Scientist: The target is the probable DNA-directed RNA polymerases I, II, and III subunit RPABC3 from Caenorhabditis briggsae.

Target sequence: MAGIIFDDMFSVKSVDPDGKKFDRVSRYFCDAESFKMELIIDINSQIYPLKQNDKFRLVLATTLREDGLADEGEYDPKAEYPRIKQYEYVMYGKVYRLEDDDSGTDGGQLAAYASFGGLLMRLKGEAINLHGFEVDMNLYLLMKKTDF

Starting nanobody, numbered sequentially: EVQLVESGGGLVQAGGSLRLFCAASGFTVSDANMAWLRQAPGKRREWVALIKYSGRIYYAKSVKDRFTISRDNAKNTVSLQMNSLKPEDTAIYFCAKLPGPNSPEPDSWGQGTQVTVSS

The predicted pose of the binder on its target:
Amino acid sequence: MAGIIFDDMFSVKSVDPDGKKFDRVSRYFCDAESFKMELIIDINSQIYPLKQNDKFRLVLATTLREDGLADEGEYDPKAEYPRIKQYEYVMYGKVYRLEDDDSGTDGGQLAAYASFGGLLMRLKGEAINLHGFEVDMNLYLLMKKTDF
Amino acid sequence: EVQLVESGGGLVQAGGSLRLFCAASGFTVSDANMAWLRQAPGKRREWVALIKYSGRIYYAKSVKDRFTISRDNAKNTVSLQMNSLKPEDTAIYFCAKLPGPNSPEPDSWGQGTQVTVSS
Repeated sequence: MAGIIFDDMFSVKSVDPDGKKFDRVSRYFCDAESFKMELIIDINSQIYPLKQNDKFRLVLATTLREDGLADEGEYDPKAEYPRIKQYEYVMYGKVYRLEDDDSGTDGGQLAAYASFGGLLMRLKGEAINLHGFEVDMNLYLLMKKTDF
Repeated sequence: EVQLVESGGGLVQAGGSLRLFCAASGFTVSDANMAWLRQAPGKRREWVALIKYSGRIYYAKSVKDRFTISRDNAKNTVSLQMNSLKPEDTAIYFCAKLPGPNSPEPDSWGQGTQVTVSS
């Protein structure tokens, strides 16, 4: 709960449907298990490959501290990050755009766009489920493959 | 100690209106993100409305233009005005508090108040 702004399970629906642009990066199109959420995410597939029908937990958090307090805004190599230990893949980035379809906060859809060192994410769904996102927010992306 | 007590539920005919109230103690409602959630029998608990401490308001698609969340800082209460009620609005309604400004889900809620909408 602390510092977490999004936490859901996804399954991979397709991998690089428009062809692969870079050898080390794949684009995954995923659907959420709990809500009608659509996820498009770029992953370093050389390090963390996923395939169609793989399932994973996605956590987006504003801090790696388990107490939820804001971190210093920089990675501290001397600090222990217990939250990272639970996950297999971590990226740090920024929300750069929020798009809504009409009055997004009033029953509409919202798409949140984030960049993690040039690797892109789009998370789209009902705006009330994405109320924690703000433009220019820094966040950590944490992933762990799951078995059902 | 944080306490939330819902009231104002009842039986109402489709097309009718009802106003729910949430009395809060142990914190100031204007300092918190406050929400209404609901749970129908056999269904998952779902968002209805959210008012952030900043005053920004969100509604679920299913209640857009029919429900209005508000707060009364003098009475330390949160309200939900429900208009044009439909049978699918039948549920237990919970008032809830979120622990932080960006938290995805509540950490405190009351026992709920039943709303039943007859056709």

Colleague: All structures and binding effects here are computed predictions, not experimental measurements.

Scientist: What happens to binding if we change the binder's tyrosine 59 to methionine and asparagine 102 to valine?

Colleague: Predicted binding is roughly unchanged, so neither replacement stays. In CDR2, Met59 adds a backbone hydrogen bond to target Thr105. In CDR3, Val102 trades a hydrogen bond to target Gly132 for nonpolar contact with target Ile5 and Met137. Gains and losses may cancel.

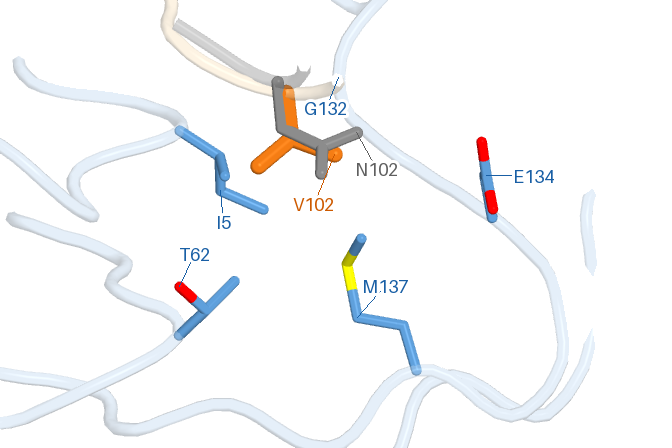
Asparagine 102 to valine, old side chain gray and new orange, with target Ile5, Gly132 and Met137 in blue. These views use one predicted model apiece and draw its polar contacts as dashes; a bond that most other predictions lack is treated as absent in the text.

Scientist: What does changing tyrosine 58 to phenylalanine and asparagine 102 to tyrosine do?

Colleague: It weakens predicted binding, and no reliable pose emerges. Binder Tyr58 normally rests against target Thr105, Ala127, Ile128 and His131. Either losing its hydroxyl or adding bulk at 102 could be responsible.

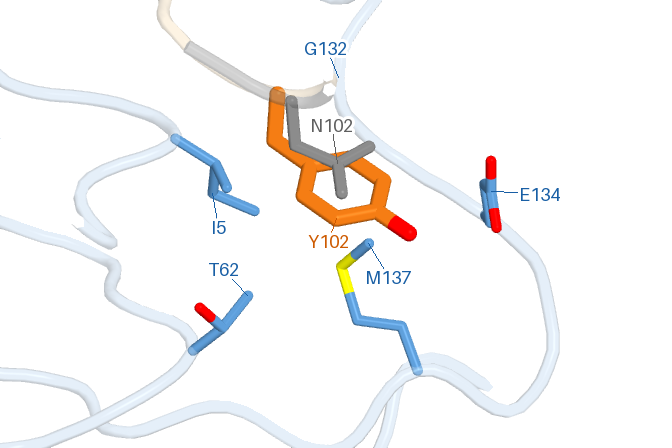
Asparagine 102 to tyrosine, near target Gly132 and Glu134.

Scientist: Tell me whether tyrosine 59 to lysine with proline 104 to methionine binds better or worse than the starting design.

Colleague: Slightly better, by prediction, so both carry forward. Lys59 adds a backbone bond to target Thr105 and lies against target Asp106, whose charge should suit it. Met104 keeps proline's contact with target Ile5, exchanging target Ile4 for Asn129 and His131. Either replacement could supply the gain.

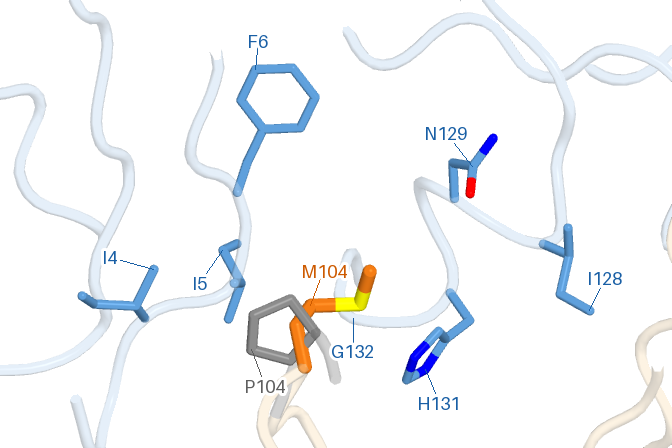
Proline 104 to methionine, among target Ile5, Asn129 and His131.

Scientist: True or false: lysine 59 to glutamine with serine 103 to leucine weakens binding.

Colleague: True, predicted binding is far weaker, with no dependable structure to explain why. Glutamine removes the positive charge beside target Asp106, while leucine may crowd a spot where serine only grazes target Ile4 and His131.

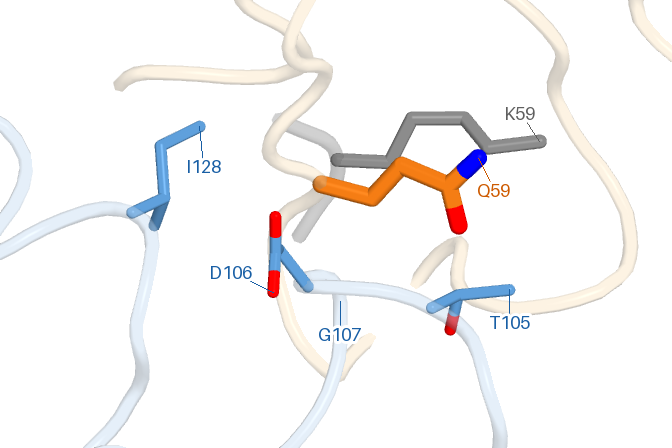
Lysine 59 to glutamine, beside target Thr105, Asp106 and Gly107.

Scientist: What happens if we go with lysine 52 to asparagine and isoleucine 57 to glutamine?

Colleague: Modelled binding gets much weaker, and the binder's placement is uncertain. Its Lys52 hydrogen-bonds to the backbone of target His131, which shorter asparagine may not reach. Its Ile57 bonds to target Thr105 through the backbone, so that replacement's role is less clear.

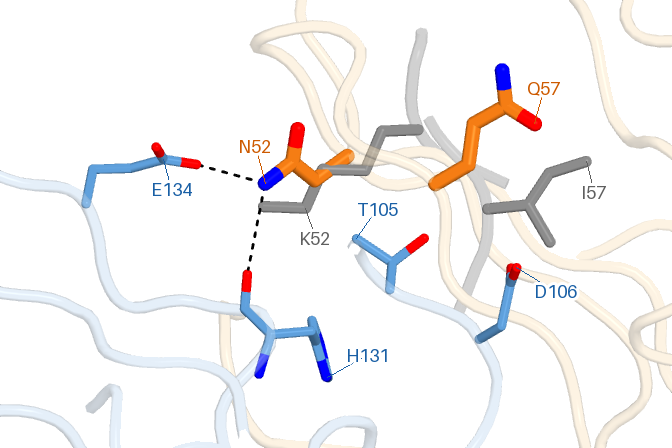
Lysine 52 to asparagine and isoleucine 57 to glutamine, with target Thr105 and His131.

Scientist: What do proline 99 to alanine and methionine 104 to isoleucine do to binding?

Colleague: They strengthen predicted binding, and both join the best design so far. Ala99 meets target Ala2, where proline had no lasting contact. Ile104 forms a backbone hydrogen bond with target Ile4 and lies along target Ile4, Ile5, Phe6 and Asp7. Isoleucine favors extended backbones, which may suit pairing beside this strand, though the trial doesn't separate the two replacements.

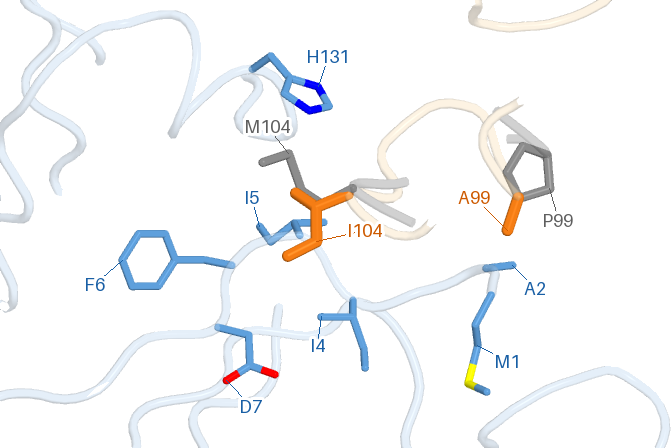
Proline 99 to alanine and methionine 104 to isoleucine, with target Ala2 and Ile4 through Asp7.

Scientist: Does lysine 59 to tyrosine with asparagine 102 to tyrosine leave binding better or worse than the best design so far?

Colleague: Far worse in the predictions, with no convincing pose. In the best design so far, Lys59 forms a salt bridge with target Asp106, and Asn102 hydrogen-bonds to target Gly132 and Glu134. Tyrosine lacks lysine's charge and may be too large to reproduce asparagine's bonds.

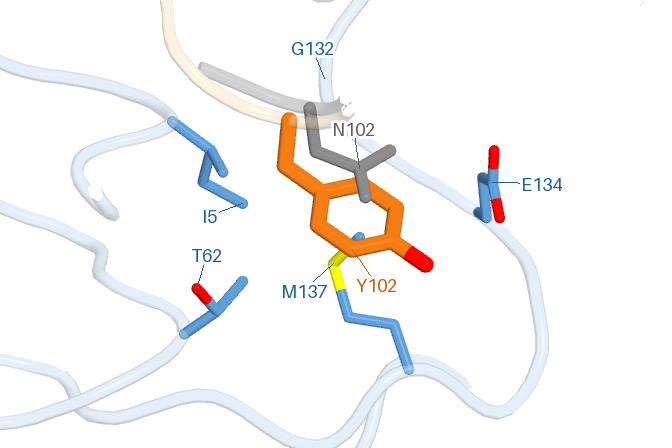
Asparagine 102 to tyrosine, with target Gly132, Glu134 and Met137.

Scientist: True or false: leucine 98 to isoleucine with glycine 100 to phenylalanine makes a weaker binder.

Colleague: True, it is predicted to be weaker. Binder residue 98 only brushes target His131 either way. Phe100 reaches target Ala2 and Gly68, but binder Asn102 loses both hydrogen bonds and its contact with target Met137. Replacing flexible glycine may reshape the loop at Asn102's expense.

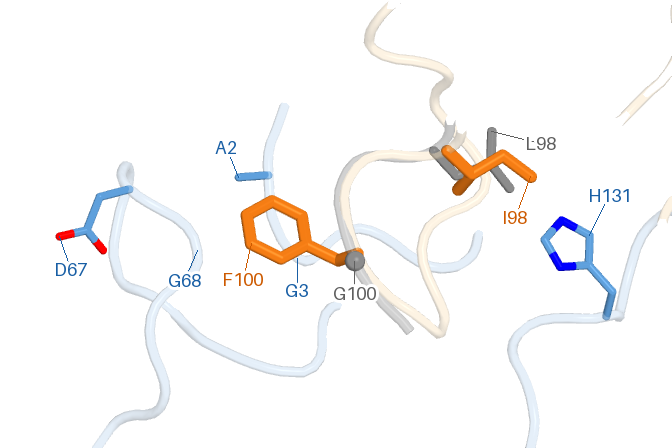
Leucine 98 to isoleucine and glycine 100 to phenylalanine, with target Ala2, Gly68 and His131.

Scientist: What happens with leucine 98 to asparagine and asparagine 102 to methionine?

Colleague: Computed binding falls sharply, leaving no trustworthy arrangement. Methionine lacks the amide that suits target Gly132 and Glu134. Binder Leu98 has little target contact, but might support the loop's shape.

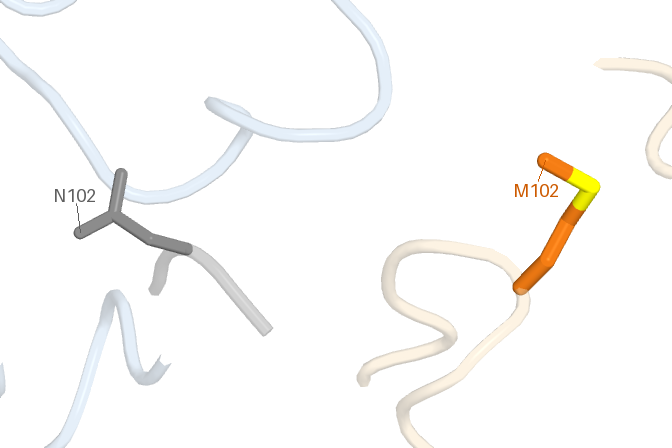
Asparagine 102 to methionine, with the old binder overlaid on the new pose.

Scientist: What do lysine 59 to asparagine and proline 106 to valine do?

Colleague: They strengthen modelled binding, and both are kept. Asn59 retains the backbone bonds to target Thr105 and Gly107 and swaps the salt bridge with target Asp106 for a hydrogen bond, so positive charge seems dispensable. Neither proline nor valine at 106 steadily contacts the target, so any contribution there is probably indirect.

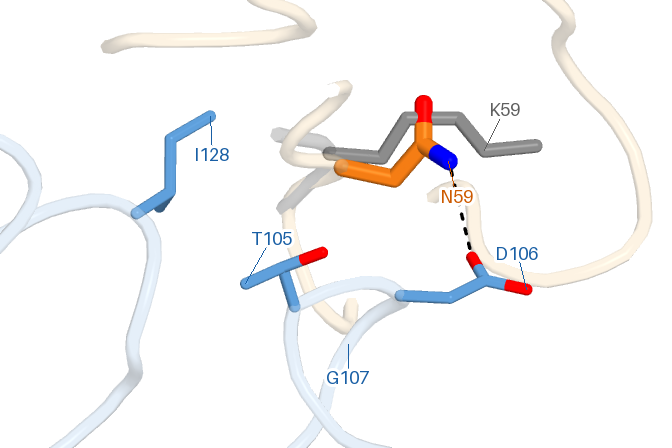
Lysine 59 to asparagine, beside target Thr105, Asp106 and Gly107.

Scientist: Tell me whether arginine 56 to lysine with asparagine 59 to tyrosine binds better or worse than the best design so far.

Colleague: Worse, as modelled. Tyr59 loses the bonds to target Thr105, Asp106 and Gly107, and binder Ile57 and Tyr58 also let go of target Thr105. The ring may disturb this pairing, although the starting design accommodates it with a bond to target Gly107. Lys56 loses only a marginal contact.

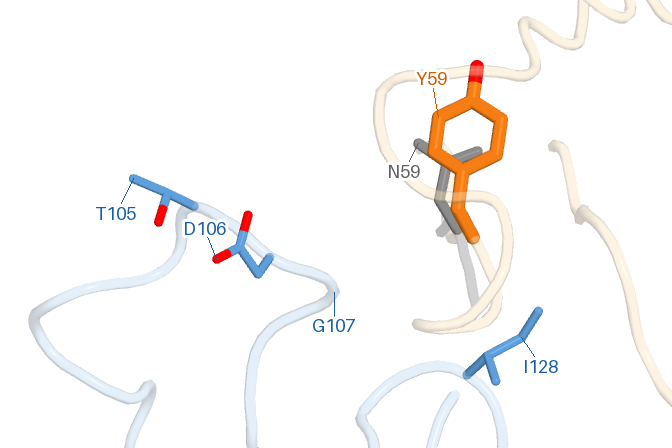
Asparagine 59 to tyrosine, near target Thr105, Gly107 and Ile128.

Scientist: True or false: leucine 50 to threonine with isoleucine 57 to threonine weakens binding.

Colleague: True, expected binding is much weaker, and the pose is unresolved. Binder Leu50 sits against target His131, and smaller, more polar threonine may cover it poorly. Threonine could in principle keep residue 57's backbone bond, but neither replacement is tested alone.

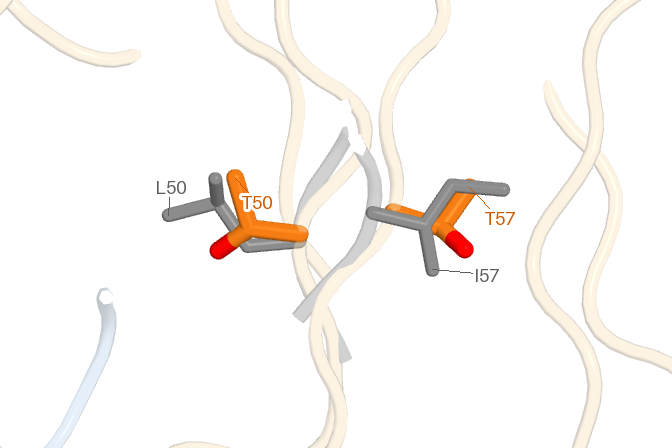
Leucine 50 to threonine and isoleucine 57 to threonine, with the old binder overlaid on the new pose.

Scientist: What happens if we choose alanine 99 to tyrosine and serine 103 to leucine?

Colleague: Predicted binding gets far weaker, and the binder sits differently. Its Ala99 and Ser103 both touch target Ala2, with serine hydrogen-bonding to that backbone. Afterward, Tyr99 meets target Met1 and Leu103 meets target Ile128. The larger side chains may not fit the earlier arrangement.

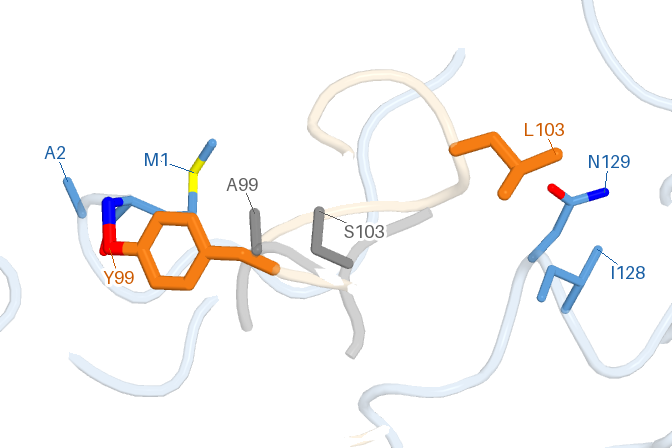
Alanine 99 to tyrosine and serine 103 to leucine, with the old binder overlaid on the new pose near target Met1, Ala2 and Ile128.

Scientist: What do asparagine 59 to tyrosine and asparagine 102 to leucine do to binding?

Colleague: They greatly weaken it in the predictions, and no credible pose remains. Both remove small amides, plausibly costing hydrogen bonds to target Asp106, Gly132 and Glu134 at once.

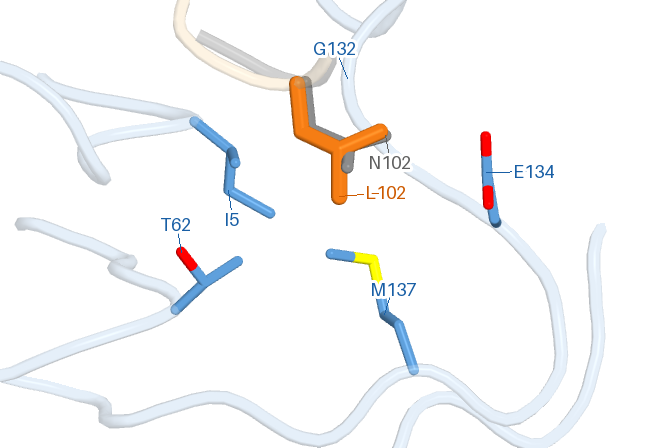
Asparagine 102 to leucine, near target Gly132, Glu134 and Met137.

Scientist: Which design is best overall?

Colleague: The one carrying tyrosine 59 to asparagine, proline 99 to alanine, proline 104 to isoleucine and proline 106 to valine. It is predicted to bind far better than the start, with moderate confidence in its interface.

Final sequence: EVQLVESGGGLVQAGGSLRLFCAASGFTVSDANMAWLRQAPGKRREWVALIKYSGRIYNAKSVKDRFTISRDNAKNTVSLQMNSLKPEDTAIYFCAKLAGPNSIEVDSWGQGTQVTVSS

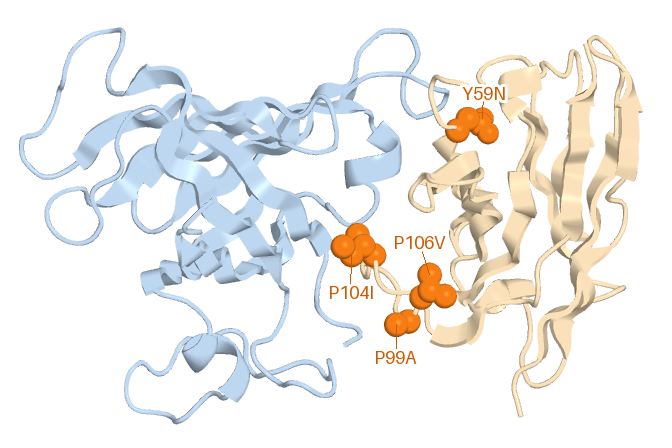
The final complex, target pale blue and binder pale orange, with side chains that differ from the start as orange spheres.

Scientist: What does this target want from a binder?

Colleague: The predictions favor backbone pairing in two places. In CDR2, binder residues 57 and 59 bond to the target's Thr105 to Gly107 loop, preferably with a polar side chain at 59, such as asparagine, engaging target Asp106. In CDR3, nonpolar Ile104 follows target Ile4 through Asp7, while small Ala99 and Ser103 meet target Ala2.

They also favor keeping binder Leu50, Lys52 and aromatic Tyr58 around target His131, and Asn102's amide beside target Gly132 and Glu134, although valine at 102 is tolerated in one pairing. They disfavor designs that shorten 50 or 52, restore tyrosine at 59, add bulk at 99, 100 or 103, or put tyrosine, methionine or leucine at 102. Because every trial pairs two replacements, each single-position preference remains an inference.